# Designing a minibinder around a terminal phenylalanine

The UPF0102 protein EBU82_01130, from Bacteroidota, ends in a phenylalanine, at least in the sequence used here, which may be a single domain. That aromatic ring lay in the middle of the site covered by a 93-residue helical minibinder. All the structures and binding changes below were computed, and none was measured.

Target: MLETGKWGEQQAADFLTDKGYTILTRNYRHQKAEIDLIAQSGNWIIAVEVKTRTGKQMEDPFRAITKTKQRLLIKAINEYVRSWPSPVEVRMDAISIVHHQNEVFIQHIEDAFPAF

Starting binder: SEEEELKILSVADLNEAVARYFFRILLEELVEDPEDRVELRKRLRAVREEKGKVSKKDFKRAVKEVRGDEVDDSEIIAVKNRAVERARELARQ

Computed backbone of the complex, before any changes:
């Protein structure tokens, strides 16, 4: 049986790689937070939240990223970049994946919420 | 007031793409040097990690510390207006 979340993370990683991103790590954990993917594009280190759904089309899955979750994700990415050898920019992205009737729809939202 | 959270202008427009680009453009307009912007974002992330939000006072202080001079309300208003316009342009692409 295919795990929807695991499949979705692989789809998101492949999508980002095709766009020229480098996947640095997966399922990075810090305290209570988990960042699904951390990617790099130029001088940007990007925390990516991946949301996968099956069935009906969804309008905007990213409204569900609560302020509490945003704060936890910010703590996590701050820890990840703390020892980075050079100054980098940080961005919080989201990827929505909808799998319906053998079709896959991927939406990538840059700056889903402010990193600051 | 200075303690109020720095907020995006166009929530009522319901254009999610415009809202998502707004802060990136705002910072680019206020701080030209890319290395200074990296430091600014780092300072703002630390504030948000500590307090859960970034007040207008916190924002102004961080900008001043990074670029070396005060940013007043009239500059913030002008920059916000330009950032919204530019964000709308990006959202159309």
């Amino acid at each position: 049986m295919l795990e929807t979340g695991k499949w979705g993370e692989q789809q998101a990683a492949d999508f980002l790689t095709d766009k020229g991103y480098t996947i640095l790590t997966r399922n990075y954990r810090h305290q209570k937070a988990e960042i699904d993917l951390i990617a790099q594009s130029g001088n940007w280190i990007i925390a990516v939240e991946v949301k996968t759904r099956t069935g009906k089309q969804m309008e905007d899955p990213f409204r569900a990223i609560t302020k509490t979750k945003q704060r936890l994700l910010i703590k996590a990415i701050n820890e990840y970049v703390r020892s980075w050898p050079s100054p980098v920019e940080v961005r919080m992205d989201a990827i929505s994946i909808v799998h319906h009737q053998n079709e896959v729809f991927i939406q990538h939202i840059e700056d889903a919420f402010p990193a600051f | 007031s200075e303690e109020e959270e720095l907020k995006i202008l166009s929530v009522a427009d319901l254009n999610e793409a415009v809202a998502r680009y707004f802060f990136r453009i705002l910072l680019e307009e206020l701080v030209e040097d890319p290395e200074d912007r990296v430091e600014l974002r780092k300072r703002l992330r630390a504030v948000r990690e500590e307090k859960g939000k970034v007040s207008k006072k916190d924002f102004k202080r961080a900008v001043k510390e990074v670029r070396g001079d005060e940013v007043d309300d009239s500059e913030i208003i002008a920059v916000k207006n330009r950032a919204v316009e530019r964000a709308r342009e990006l959202a159309r692409q």

Binder residues F23, L44, R45, R48 and V54 surrounded that phenylalanine, the target's F116. The binder's helix 3 ran from the target's P87–V90 segment to a helical face bearing Q70, R71, I74, K75 and N78, while helix 2 covered I109–P114. Each variant was built on the best design so far, the working design, and compared with it.

## Helix 3, from R71 to the P87 loop

The first variant, E50G, tied with the starting design on predicted affinity. Binder position 50 hydrogen-bonded to the target's R71 through its backbone, which glycine could do just as well. The mutation was not kept.

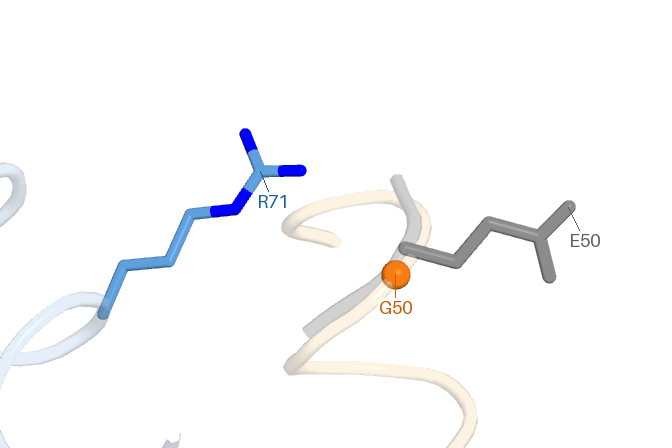
E50G beside the target's R71, with the old side chain in gray, the new one in orange and target residues in blue. These views use one predicted model apiece and draw its polar contacts as dashes; the discussion ignores those that don't recur across predictions.

I'd call R48A a heavy loser for predicted binding. The arginine had hydrogen-bonded to the target's Q70 and the backbone of P114 while lying against I74 and F116. Alanine has neither the long greasy stem nor the polar tip for that double job, which probably explains why the variant had no reliable binding position.

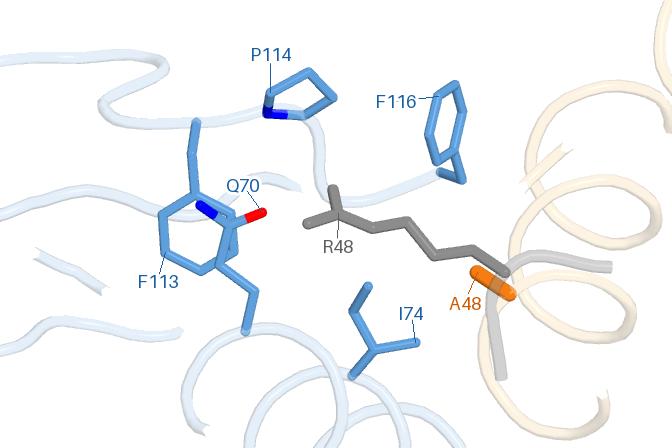
R48A with the target's Q70, I74, P114 and F116.

With E49W, the binder was expected to hold the target far more loosely. The glutamate had rested against the target's K75 and hydrogen-bonded to N78. No trustworthy complex emerged with tryptophan, whose ring may be too bulky so close to the target's helix.

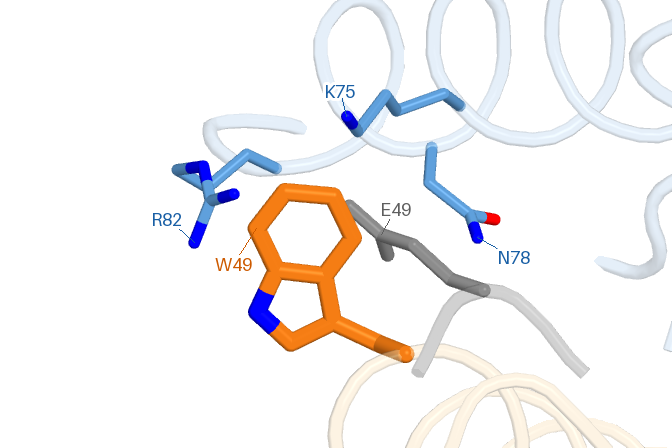
E49W near the target's K75, N78 and R82.

The predictions placed V38I level with the working design. Valine touched the target's P87, V88 and E89, whereas isoleucine touched only P87 and E89. The extra carbon brought no apparent benefit, and valine stayed.

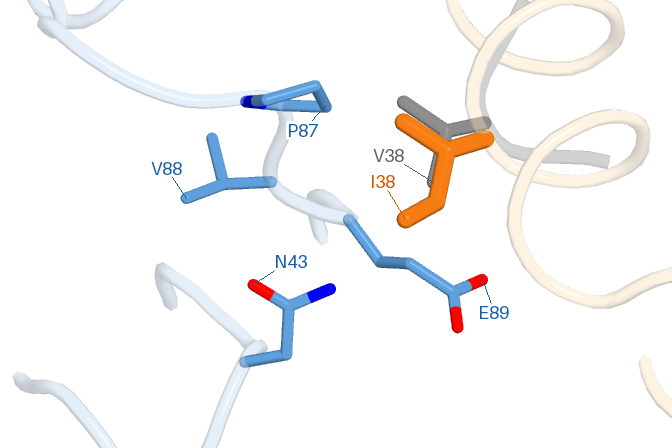
V38I beside the target's P87, V88 and E89.

Against the working design, E49A won on predicted affinity. Alanine gave up the hydrogen bond to the target's N78 but kept the contact with K75 and the backbone bond to R71, and the binder's R45 gained a backbone bond to N78. Losing an acid next to positive charges might sound costly, but alongside the tryptophan result, it suggests that a close fit mattered more here. E49A was carried forward.

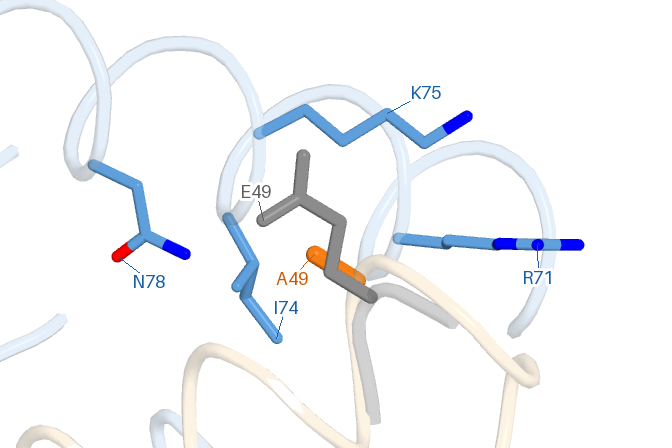
E49A with the target's R71, I74, K75 and N78.

R45Y was a clear loser, with much weaker predicted binding. The arginine had hydrogen-bonded to the target's N78 and nestled against V90 and A115. With tyrosine, the binder could not be placed with confidence, perhaps because a stiff ring cannot follow the path of a flexible chain.

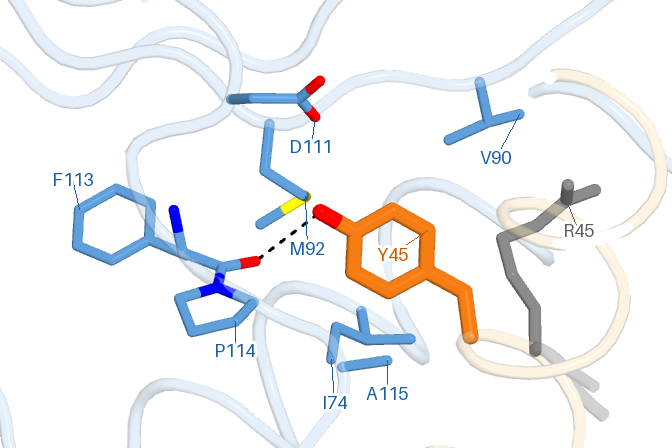
R45Y among the target's I74, V90, P114 and A115.

The pair R48K and A49R was also modelled to bind far more loosely, and gave no dependable complex. By now R48 bonded to the target's Q70 and the backbones of both P114 and F116, a network that lysine's smaller tip would struggle to reproduce. Arginine at 49, meanwhile, put bulk and positive charge near the target's R71 and K75. Either mutation could have been responsible.

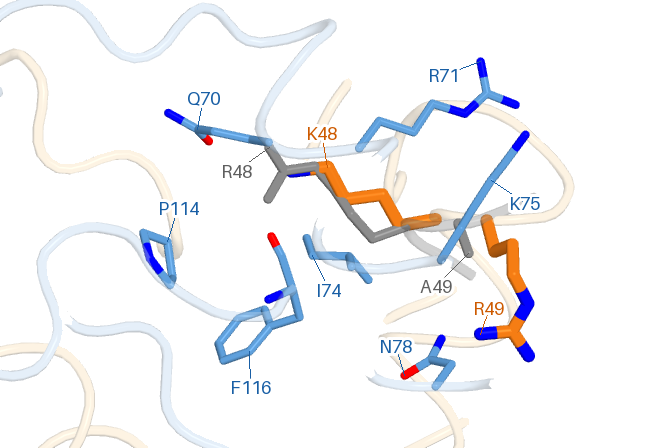
R48K and A49R laid onto the earlier design's pose, with the target's Q70, R71, I74, K75, N78, P114 and F116.

A46I came out even with the working design in computed binding. Both alanine and isoleucine only grazed the target's N78. Some binder contacts with F116 shifted, to no net advantage, and the mutation was dropped.

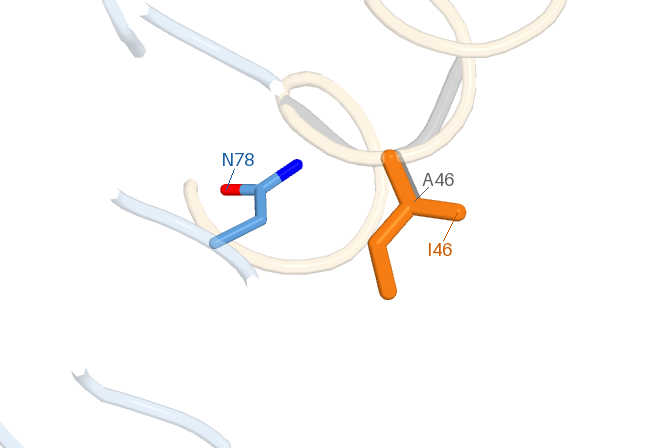
A46I next to the target's N78.

## The E89–V90 strand and the helical face

The R41Q variant beat the working design on predicted affinity. Arginine had formed a salt bridge with the target's E89. Glutamine instead settled against V90 and hydrogen-bonded to its backbone. An amide is a natural partner for a strand's backbone, and that bond may be worth more than a charge pair competing with water. R41Q joined the working design.

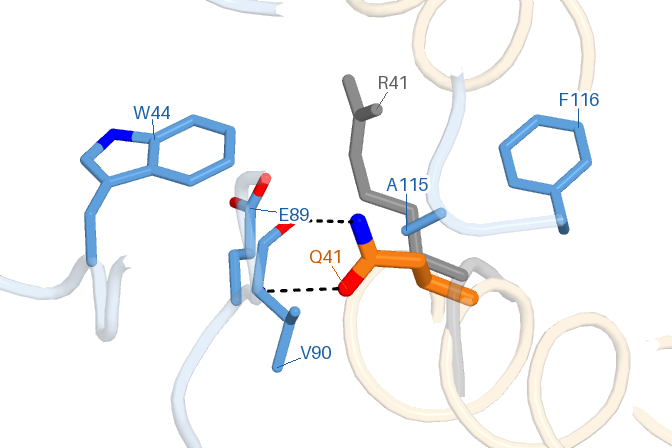
R41Q with the target's W44, E89, V90 and F116.

I'd count V38F as a loser for predicted binding. Phenylalanine met the same target residues as valine, P87, V88 and E89, so the contacts don't explain the drop.

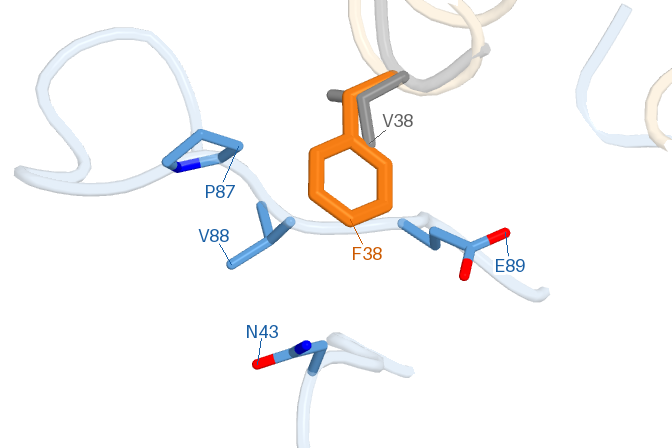
V38F beside the target's P87, V88 and E89.

R48W was expected to loosen binding greatly, and its complex could not be modelled reliably. Tryptophan offers plenty of surface for the target's I74 and F116, but cannot match arginine's hydrogen bonding to Q70 and the terminal backbone. Together with alanine, it suggested that this position needs reach and a polar tip more than sheer bulk.

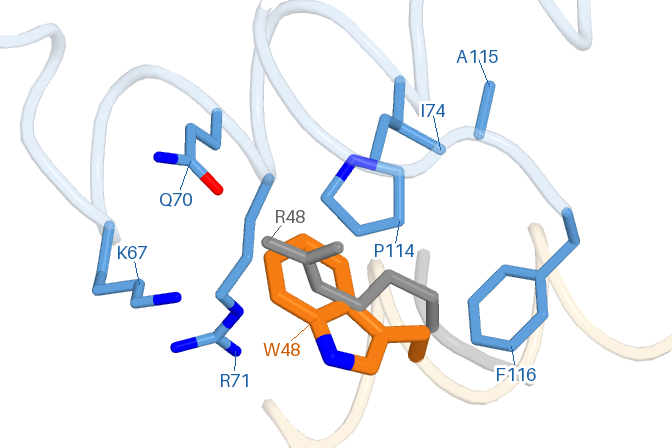
R48W with the target's Q70, I74, P114 and F116.

## Helix 2 and the rim of the site

Making R24H and Q41L together put predicted binding far below the working design, with no convincing arrangement on the target. R24 had formed salt bridges with the target's E110 and D111 and leaned on W44, and histidine is shorter and mostly uncharged. Leucine at 41 cannot make glutamine's hydrogen bond to V90. Both losses are plausible causes, and this variant could not separate them.

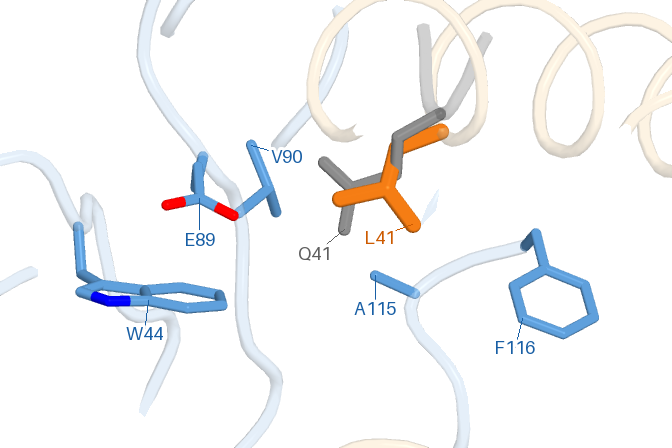
Q41L near the target's W44, E89 and V90.

K51Q tied on predicted affinity. Lysine and glutamine each barely brushed the target's R71, so the charge here seemed to matter little. Lysine remained.

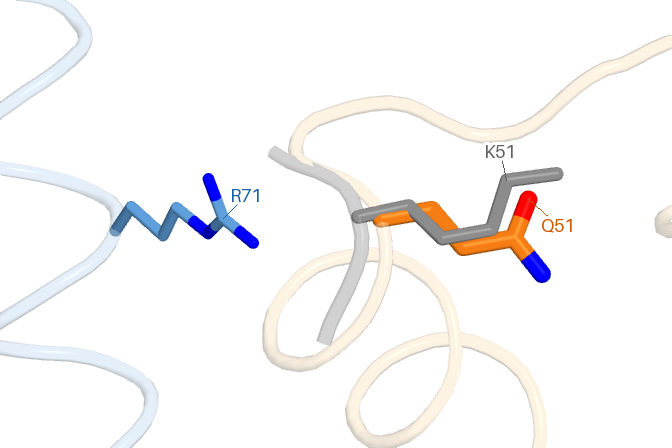
K51Q near the target's R71.

I'd mark L9V with V38E as a major loser in the predictions, with no credible bound position. L9, in the binder's helix 1, had no consistent target contact, though shrinking it might disturb the binder's own core. V38E put an acid against the target's P87, V88 and negatively charged E89. Repulsion is a tempting explanation, but neither mutation was tried alone.

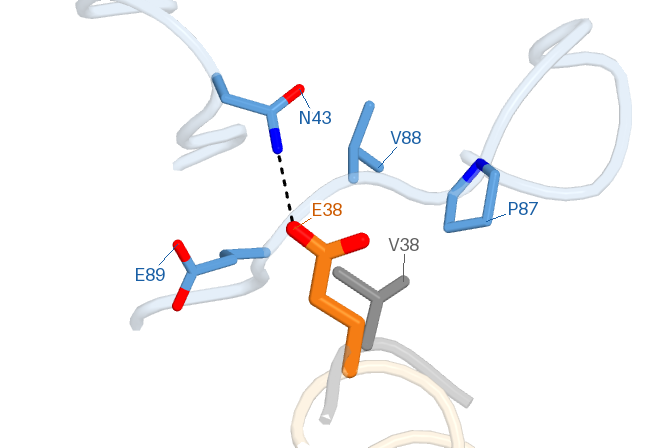
V38E beside the target's P87, V88 and E89.

With Y21K and K42R, the binder was predicted to hold the target more tightly. Neither position had made steady contact before, and R42 still made none. K21 just reached the target's E110, and the neighboring binder residue R20 gained a salt bridge with D60. More positive charge may suit this acidic side of the site, although the credit cannot be assigned to either mutation. Both were carried forward.

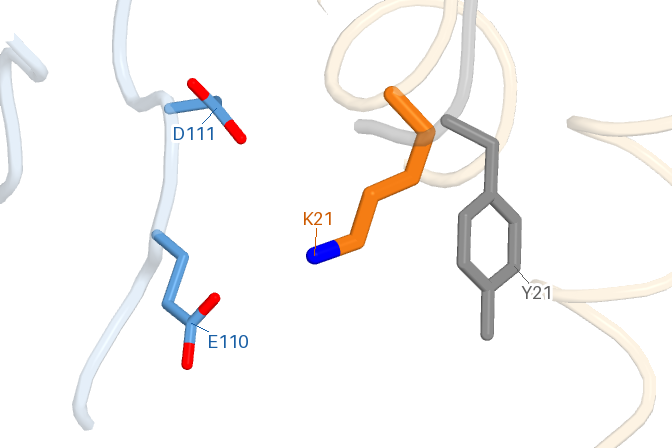
Y21K near the target's E110 and D111.

## Between F116 and the P87–V90 segment

The combination of F23K and Q41R fell far below the working design in computed binding. Lysine at 23 kept phenylalanine's contacts with the target's P114 and F116 and added a hydrogen bond to the F116 backbone. Arginine at 41 recovered the E89 salt bridge but let go of V90. Elsewhere, the binder's R20 lost its salt bridge with D60, and R24 its contact with W44.

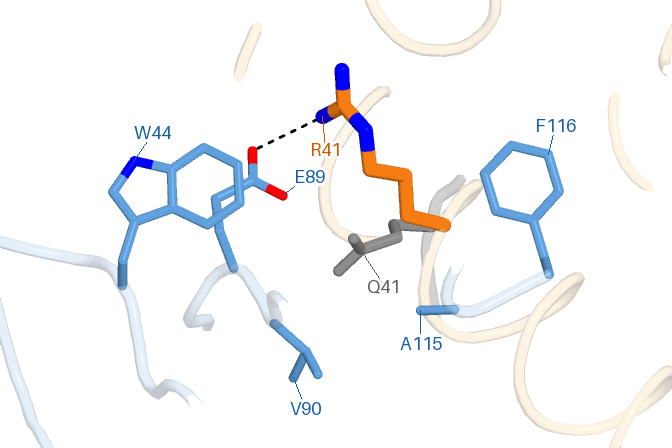
Q41R, made alongside F23K, with the target's E89, V90 and F116.

Q41R alone also lost heavily on predicted affinity. Arginine paired with the target's E89 and touched F116, but the V90 backbone bond disappeared, as did contacts from the binder's L27 and R48 to F116. This reversal supported the case for glutamine. It also showed that Q41R was enough for a large drop, leaving the effect of F23K unresolved.

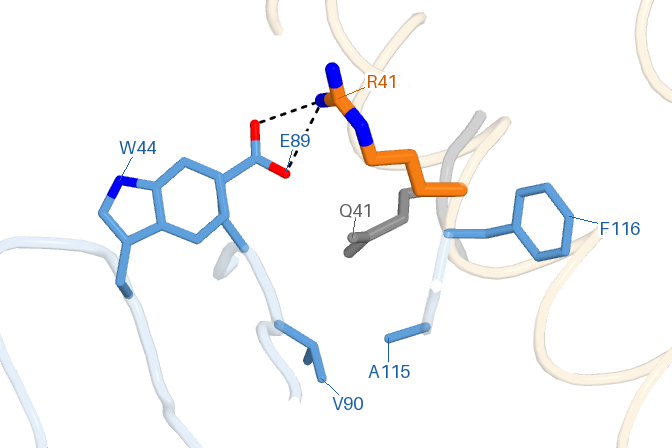
Q41R alone, with the target's E89, V90 and F116.

Tried again on the updated working design, V38F was neutral for predicted binding. The ring now reached the target's N43 as well as P87, V88 and E89. That may have offset whatever it cost before, but phenylalanine beat valine in neither setting, and valine stayed.

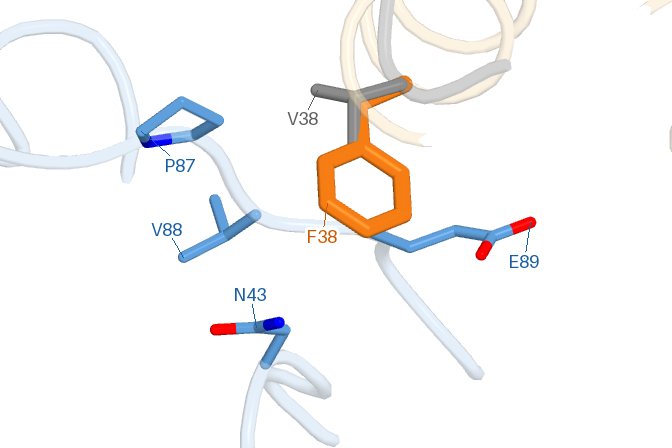
V38F with the target's N43, P87, V88 and E89.

## The whole interface

The best design carried Y21K, R41Q, K42R and E49A. It was predicted to bind far better than the starting design, through a confidently modelled interface.

Final binder: SEEEELKILSVADLNEAVARKFFRILLEELVEDPEDRVELQRRLRAVRAEKGKVSKKDFKRAVKEVRGDEVDDSEIIAVKNRAVERARELARQ

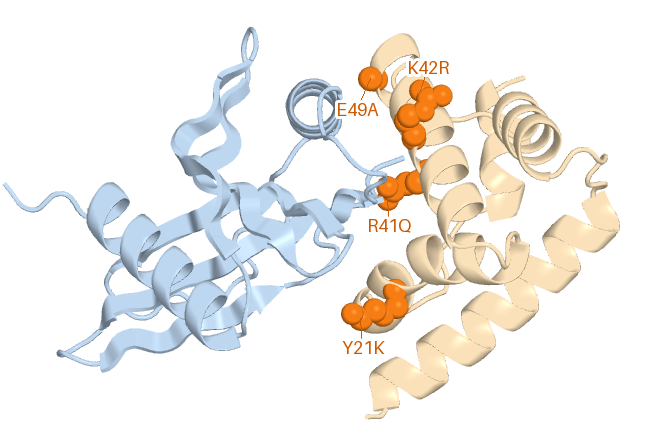
The final complex, with the target in pale blue, the binder in pale orange and side chains that differ from the start as orange spheres.

For this target, the predictions favor a core on the binder's helix 3: arginine at 48 to link the target's Q70, I74 and terminal backbone, arginine at 45 to span N78, V90 and A115, glutamine at 41 for the V90 backbone, and a small alanine at 49 against K75. Valine suffices at 38, while the substitutions at 46, 50 and 51 made little difference.

The favored design also surrounds the target's F116 with the hydrophobic F23, L27, L44 and V54, and faces the acidic D60, E110 and D111 with the positive R20, K21 and R24, though none of these was tested alone. The predictions argue against large aromatic rings at 45, 48 and 49, against shortening R48, and against trading the backbone hydrogen bond at 41 for a salt bridge.